# Editing a minibinder against a Mesorhizobium DUF982 protein

The target was a DUF982 domain-containing protein from an unclassified Mesorhizobium, possibly a single domain of it: MSIMWWNGRVPVRGDRVGIIEMVGDVQKASQKLLGWNLGGPRWAQAVQACMEALEGRITPDEARDAFREAAAEQGMYLPNLAVSPQVTLQ

The starting binder was a 67-residue design with three helices: SGPLTAEEQAKLVGSLTRLFAYWRGNPATLRDILRQFQQIHGDPDFTARRRRRAKKMIDAVKAVLAQ

Computed backbone of the complex, before any changes:
Amino acid sequence: MSIMWWNGRVPVRGDRVGIIEMVGDVQKASQKLLGWNLGGPRWAQAVQACMEALEGRITPDEARDAFREAAAEQGMYLPNLAVSPQVTLQ
Amino acid sequence: SGPLTAEEQAKLVGSLTRLFAYWRGNPATLRDILRQFQQIHGDPDFTARRRRRAKKMIDAVKAVLAQ
């Protein structure tokens, strides 16, 4: 299977305290979503978005945006570590 | 922000089923997911509802791994 890379990385809390994961693709994002404590609309949207991206119906970047929202909803997103290709831009 | 409708819940269940099937070709990843659900299930710091849901996810992942 081909990895569906998106632009940039989404920093989230890892499986253990103090571990940070930089999520950069649809496949890793779907793995993280399945392992989280679920509930809530943003999580549901991200599951659907990742499936749509895997089916080729939306772009990986669209799935990234949905995943970021789910990570924030779950308290897993680390926005101070967020990096874009243009991280030095004001 | 309210609870999901019955239609939205059915779509979510379908998406979850496809995600587990997609990962069947990567059993190491499914075993890591299983371990995470097992940690939730065995941890009294989670609500009973979350622990029951974790149990359902454990069963679903094990069924996929048994194929």

The target surface considered here runs mainly from Gln27 to Arg57, through helices and connecting loops, and also takes in Met1. All structures and effects of sequence changes were inferred by computation, not measured. Edited positions always belong to the binder.

## 1. Trp23Tyr

The first edit replaced Trp23 in helix 1. The starting design could not be placed reliably on the target, so the tryptophan had no known partners.

With Trp23Tyr in place, predicted binding was stronger than for the start, and the edit was kept. Tyr23 lay against target Met1 and hydrogen-bonded to target Ser30 and the backbone of Gln27. Tyrosine's smaller ring and terminal hydroxyl probably suited this polar patch.

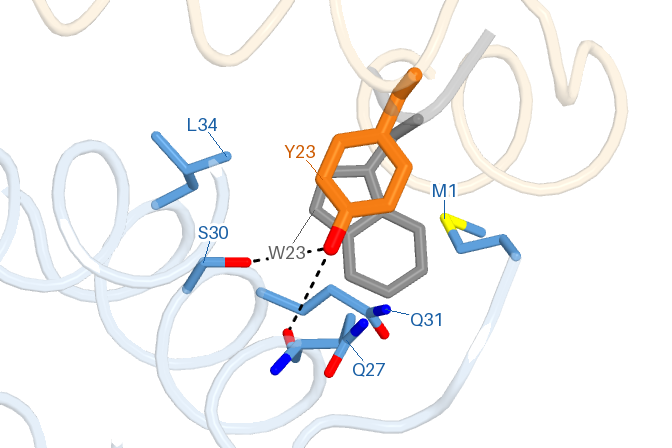
Trp23Tyr beside target Met1, Gln27, Ser30, Gln31 and Leu34, with the old side chain gray, the new one orange and target residues blue. In every panel, a dashed line is a polar contact in that particular model; the description keeps to bonds found in a majority of the models.

## 2. Thr17Ala, Thr29Val, Phe46Ala

Thr29, in helix 2, grazed target Gln31. Thr17 in helix 1 and Phe46 in a loop had no lasting partners on the target.

This mutant's predicted binding was much stronger than that of the best design so far, and all three edits were carried forward. Val29 settled against target Gln31, while neither alanine engaged the target. Binder Arg50 and Arg53 gained hydrogen bonds to the backbone of target Trp36 and Leu38, respectively. Swapping a hydroxyl for a methyl at 29 may have improved the fit, but no edit could be credited alone.

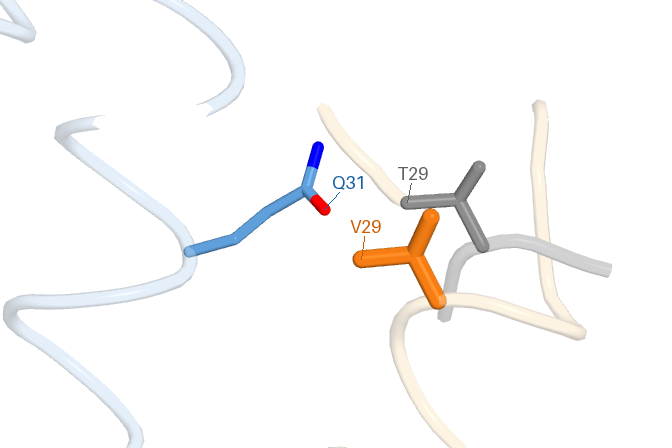
Thr29Val next to target Gln31.

## 3. Ala6Asp

Ala6, early in helix 1, made no consistent contact with the target.

The mutant was predicted to associate less readily than the best design so far and was dropped. Asp6 did not reach the target either, so the contacts did not explain the loss.

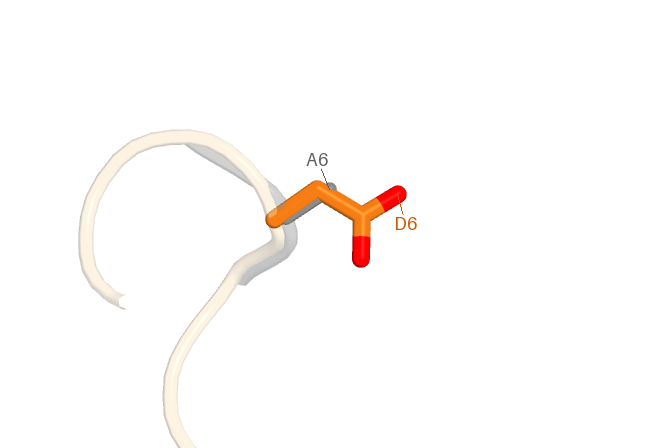
Ala6Asp, with no target residue near enough to draw.

## 4. Leu19Ile, Phe37Ser, Arg53His

Leu19 in helix 1 rested on target Ser30, Leu34 and Met51, and Phe37 in helix 2 on target Leu34 and Asn37. Arg53 in helix 3 bonded to the backbone of target Leu38.

Modelled engagement of the target waned, and the edits were discarded. Ile19 traded target Ser30 for Val47, Ser37 only brushed Asn37, and His53 lay against Gly39 without arginine's hydrogen bond. Binder Arg49 picked up a bond to target Leu38, but Arg50 lost its bond to Trp36. Removing the aromatic cover from target Leu34 was one plausible cost.

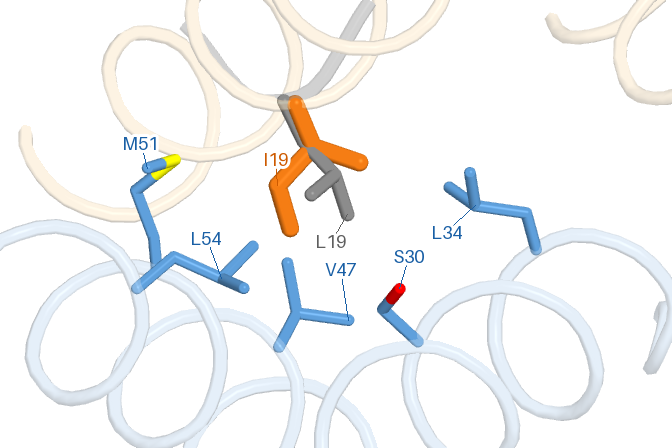
Leu19Ile among target Ser30, Leu34, Val47, Met51 and Leu54.

## 5. Leu19Phe, Arg24Leu, Asp59Glu

Leu19, lying between target Leu34 and Met51, was changed together with loop residue Arg24 and helix 3 residue Asp59, neither of which held the target.

Judged against the best design so far, these edits diminished predicted binding and were not kept. The binder moved: Phe19 met target Met51 and Glu55, Leu24 met Gln27, and Glu59 stayed free. Binder Leu4 and Gln9 found contacts around target Asn37 and Gly39, but helix 1 lost others with Gln48 and Met51. The ring may have been too bulky for leucine's place.

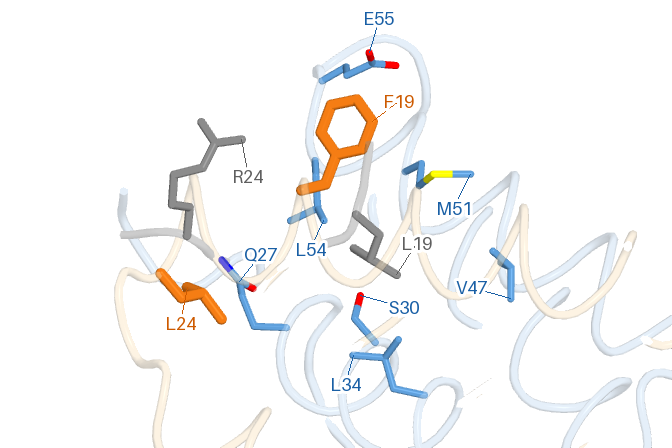
Leu19Phe and Arg24Leu with target Gln27, Leu34, Met51 and Glu55.

## 6. Leu4Asn, Leu19Ile, Arg53Phe

Leu4, in the N-terminal loop, lay against target Pro41. Leu19 sat by target Leu34 and Met51, and Arg53 bonded to the backbone of Leu38.

With these edits in place, predicted binding was far weaker than for the best design so far, and they were rejected. No reliable complex emerged. Ile19 had allowed one in mutant 4, so suspicion also fell on the polar residue at 4 and on a ring at 53 unable to donate a hydrogen bond.

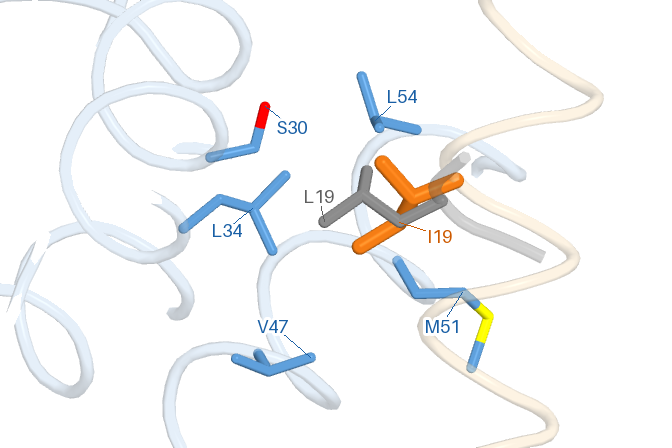
Leu19Ile shown against target Ser30, Leu34, Val47, Met51 and Leu54.

## 7. Tyr22His

Tyr22, in helix 1, lay against target Gln27 and Leu54 and hydrogen-bonded to Gln27.

Predicted binding of this mutant was much weaker than that of the best design so far, so tyrosine stayed. His22 touched target Met1 and Leu54 but lost Gln27. Binder Leu4 gained target Ala44, while Tyr23 lost a hydrogen bond to Gln31. This single edit suggested that tyrosine's reach mattered: histidine is also aromatic and polar, but shorter.

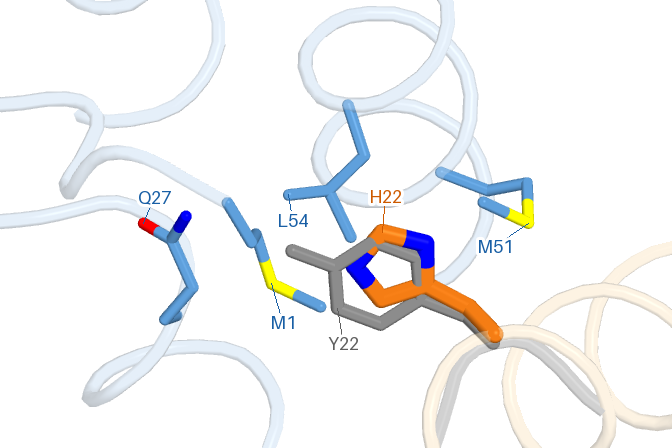
Tyr22His among target Met1, Gln27, Met51 and Leu54.

## 8. Leu4Phe, Val29His, Arg53Ala

Leu4 contacted target Pro41, Val29 contacted Gln31, and Arg53 reached the backbone of Leu38.

The mutant was expected to associate far less readily than the best design so far and was set aside. Its position on the target was uncertain. Rings may have crowded two spots filled by smaller aliphatic side chains, and alanine could not supply arginine's hydrogen bond.

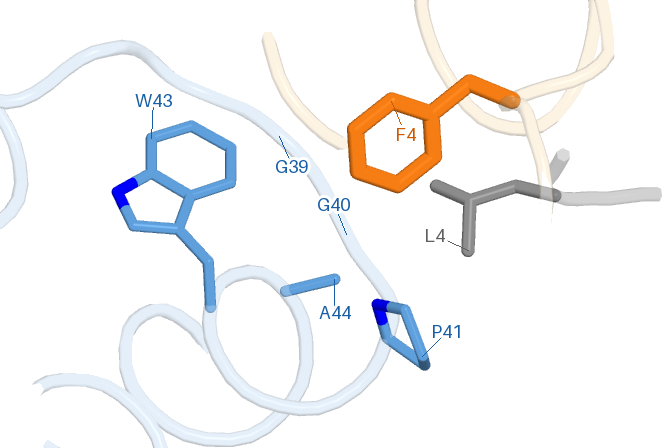
Leu4Phe, overlaid on the earlier design's pose, near target Gly40, Pro41, Trp43 and Ala44.

## 9. Tyr22Val, Val29Lys, Ile40Leu

Tyr22 bridged target Gln27 and Leu54, and Val29 leaned on Gln31. Ile40, in helix 2, skimmed target Gly35, Trp36 and Asn37.

Computed engagement fell sharply, and the edits were dropped. With no dependable complex to inspect, the cause was uncertain. Valine lacks tyrosine's reach and hydroxyl, which fitted the histidine result, though a long, charged lysine at 29 may also have interfered.

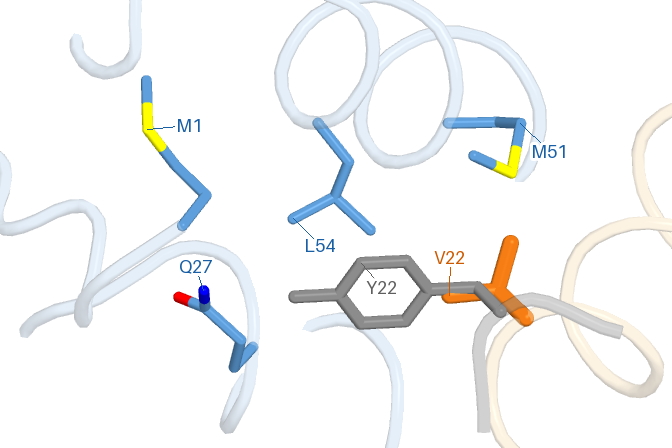
Tyr22Val, overlaid on the earlier design's pose, with target Met1, Gln27, Met51 and Leu54.

## 10. Leu19Glu, Tyr22Asn, Tyr23Thr

These edits fell on one face of helix 1. Leu19 contacted target Ser30, Leu34 and Met51, Tyr22 held Gln27 and Leu54, and Tyr23 hydrogen-bonded to Gln27, Ser30 and Gln31.

Compared with the best design so far, the edits greatly diminished predicted binding and were discarded. The binder could no longer be placed with confidence. Burying a charge beside target Leu34 and Met51 would probably be costly, as would losing both rings.

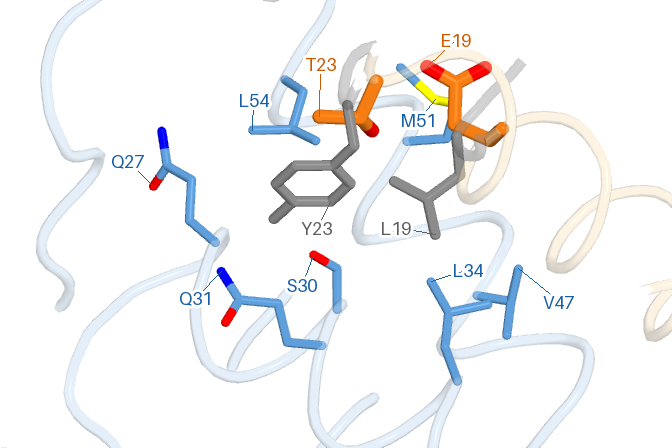
Leu19Glu and Tyr23Thr, overlaid on the earlier design's pose, with target Gln27, Ser30, Gln31, Leu34 and Met51.

## 11. Leu16Ile, Gln36Ser, Met57Arg

Leu16 in helix 1 lay against target Trp43 and Val47, Gln36 in helix 2 against Gly35, and Met57 in helix 3 against Asn37 and Trp43.

With these edits in place, predicted binding was about the same as for the best design so far, which was retained. Ile16 kept only target Trp43, Ser36 still met Gly35, and Arg57 grazed Leu38 and Trp43. The lost contacts apparently contributed little, unless the edits offset one another.

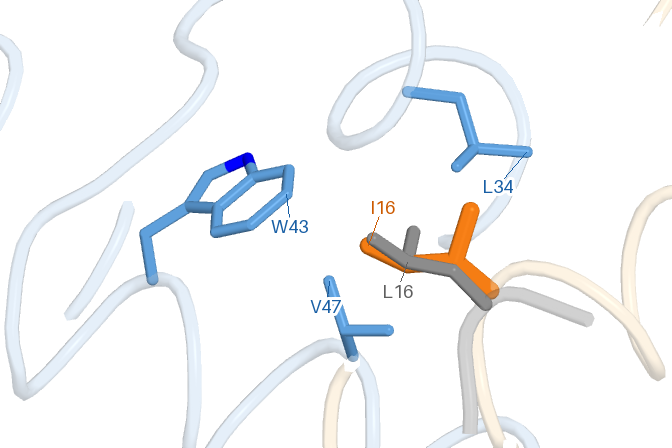
Leu16Ile beside target Leu34, Trp43 and Val47.

## 12. Arg49Glu, Arg50Ile, Met57Asn

All three positions lay in helix 3. Arg49 had no regular partner, Arg50 bonded to the backbone of target Trp36 and Asn37 and rested on Leu38, and Met57 touched Asn37 and Trp43.

This mutant's predicted binding was much stronger than that of the best design so far, and all three edits were carried forward. None of the new residues held the target. Instead the binder reseated itself: Asp32 met target Leu34, Arg35 bonded to that residue's backbone, and Leu4 reached Ala44. Helix 1 gave up some contacts with target Ser30, Val47 and Gln48. Releasing helix 3 may have let helix 2 fit better, an indirect effect that could not be assigned to one edit.

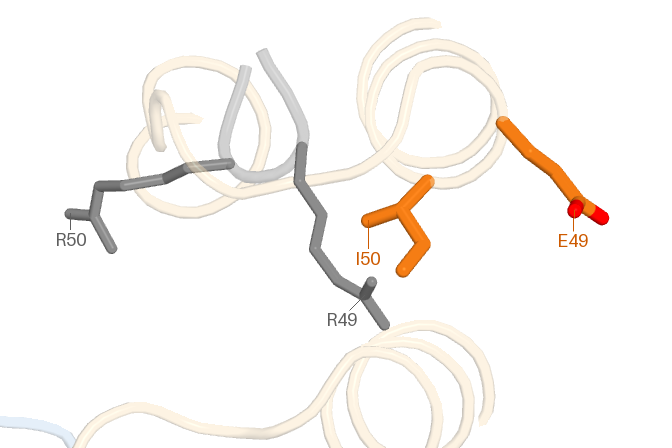
Arg50Ile and Arg49Glu, with the old binder overlaid on the new pose and no target residue near enough to draw.

## 13. Ser15Thr, Gln39Lys, Gly42Ala

Ser15 in helix 1 contacted target Gln48. In helix 2, Gln39 brushed target Asn37 and Gly42 had no partner.

The mutant was predicted to associate about as readily as the best design so far and was not adopted. Thr15 added target Val47 and Met51, Lys39 bonded to the backbone of Asn37, and Ala42 stayed free. Binder Lys11 gained target Gln48 while Leu12 lost Ala44, so gains and losses may have cancelled.

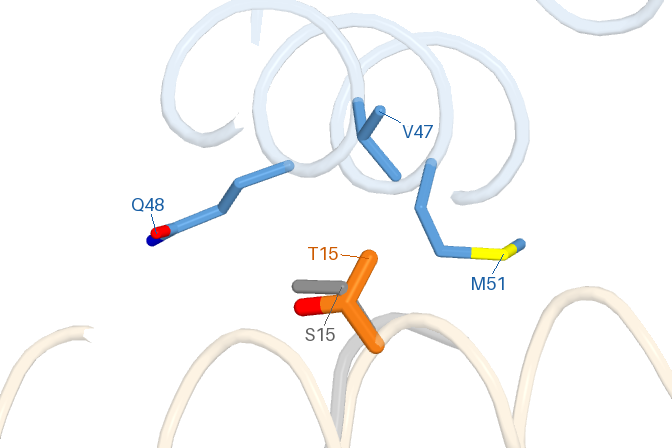
Ser15Thr beside target Val47, Gln48 and Met51.

## 14. Pro3Phe, Thr5Ser, Val61Ile

Pro3 and Thr5 in the N-terminal loop and Val61 in helix 3 all lacked lasting contact with the target.

Modelled engagement persisted essentially unchanged, and the edits were left behind. Phe3 skimmed target Gly39 and Pro41, Ser5 and Ile61 remained unengaged, and binder Arg35 lost its bond to target Asn37. These peripheral positions seemed tolerant.

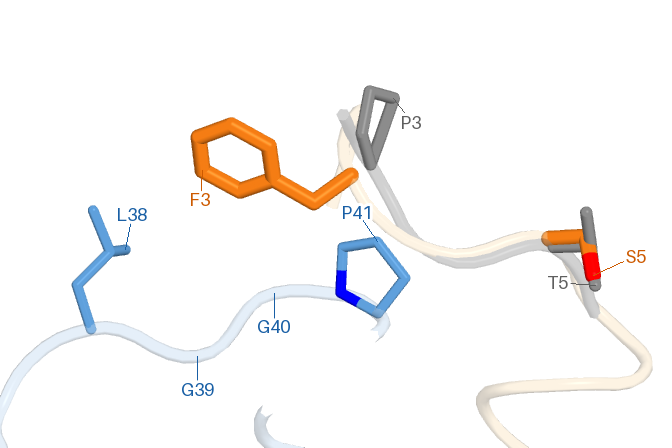
Pro3Phe and Thr5Ser near target Leu38, Gly39, Gly40 and Pro41.

## 15. Ser15Asn, Tyr22Phe, Val29Pro

Ser15 met target Gln48 and Val29 met Gln31. Tyr22 lay against target Met1, Gln27 and Leu54 and hydrogen-bonded to Gln27.

Judged against the best design so far, the edits sharply diminished predicted binding and were rejected. Asn15 and Pro29 kept their partners, but Phe22, like histidine earlier, lost target Gln27. The binder shifted, regaining helix 1 contacts with target Ser30, Trp43 and Val47 while Asp32 and Arg35 let go of the Leu34–Gly35 stretch. The missing hydroxyl was a likely cause, though proline may also have disturbed helix 2.

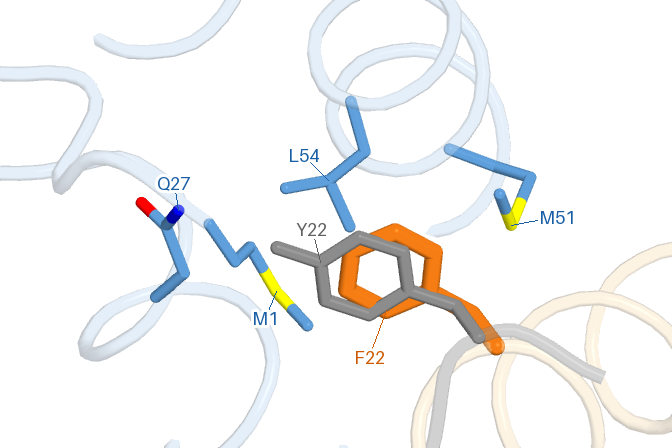
Tyr22Phe among target Met1, Gln27, Met51 and Leu54.

## 16. Leu4Val, Tyr23Phe, Gln36Asp

Leu4 rested on target Pro41 and Ala44. Tyr23 bonded to target Ser30 and the Gln27 backbone and lay against Gln31 and Leu34. Gln36 bonded to the backbone of target Leu34 and Trp36 and touched Trp43.

With these edits in place, predicted binding was weaker than for the best design so far, and they were dropped. Val4 met only target Gly40. Phe23 lay against target Ser30, Gln31 and Leu34 without hydrogen bonds, and Asp36 made only glancing contacts. Although binder Ser15 gained target Met51, removing hydrogen-bond donors at 23 and 36 probably cost more.

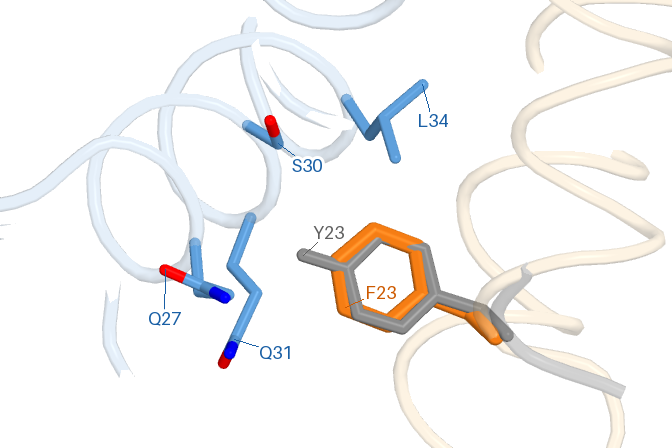
Tyr23Phe beside target Gln27, Ser30, Gln31 and Leu34.

## 17. Lys11Ala, Ile33Arg, Arg35Lys

Lys11 in helix 1 grazed target Gln48. In helix 2, Ile33 lay against target Leu34, and Arg35 bonded to Asn37 and the backbone of Leu34 and Gly35.

Predicted binding of this mutant was far weaker than that of the best design so far, and it was discarded. No convincing complex formed in the prediction. Arginine at 33 probably suited target Leu34 poorly, and lysine at 35 may not have reproduced the spread of bonds available to a guanidinium group.

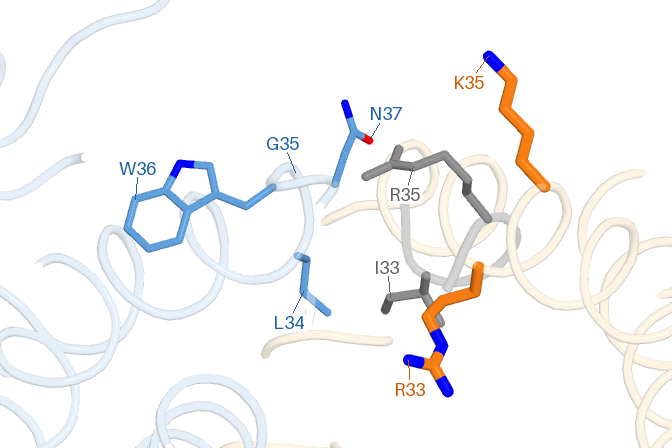
Arg35Lys and Ile33Arg, overlaid on the earlier design's pose, with target Leu34, Gly35, Trp36 and Asn37.

## What the target wants from a binder

The best design overall was mutant 12, carrying Thr17Ala, Trp23Tyr, Thr29Val, Phe46Ala, Arg49Glu, Arg50Ile and Met57Asn. It had a confidently modelled interface and far stronger predicted binding than the start: SGPLTAEEQAKLVGSLARLFAYYRGNPAVLRDILRQFQQIHGDPDATAEIRRRAKKNIDAVKAVLAQ

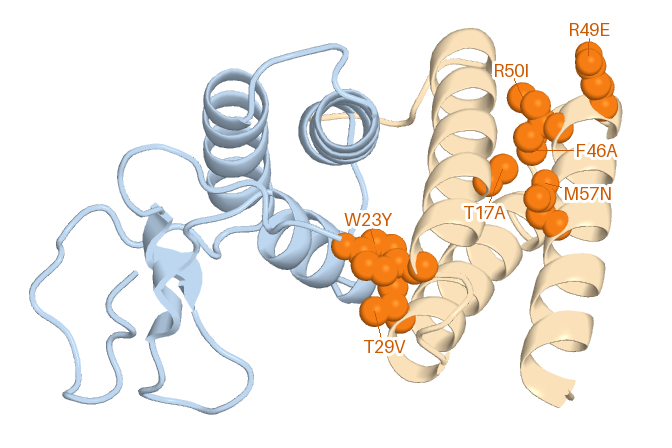
The final complex, with the target pale blue, the binder pale orange and side chains that differ from the start as orange spheres.

The predictions favored an interface carried by helices 1 and 2. The clearest preferences, each isolated by a single edit, were for tyrosine at binder positions 22 and 23, with rings against the target and hydrogen bonds to its Gln27 and Ser30.

The remaining preferences rested on combined edits or modelled contacts. Aliphatic side chains suited the nonpolar surface: binder Leu19 and Ile33 at target Leu34, Leu12 at Trp43, Ala44 and Val47, and Leu4 at Pro41. Compact Val29 fitted against target Gln31. Binder Arg35 and Gln36 supplied long hydrogen-bond donors to the target backbone from Leu34 to Trp36, and Arg18 formed a salt bridge with target Glu55, despite the like charge of target Arg57 nearby.

The predictions argued against removing either tyrosine hydroxyl, placing charges at 19 or 33, and putting rings or long charged side chains at 29. They also gave no reason to pursue contacts for their own sake, since the best design arose when helix 3 let go of the target.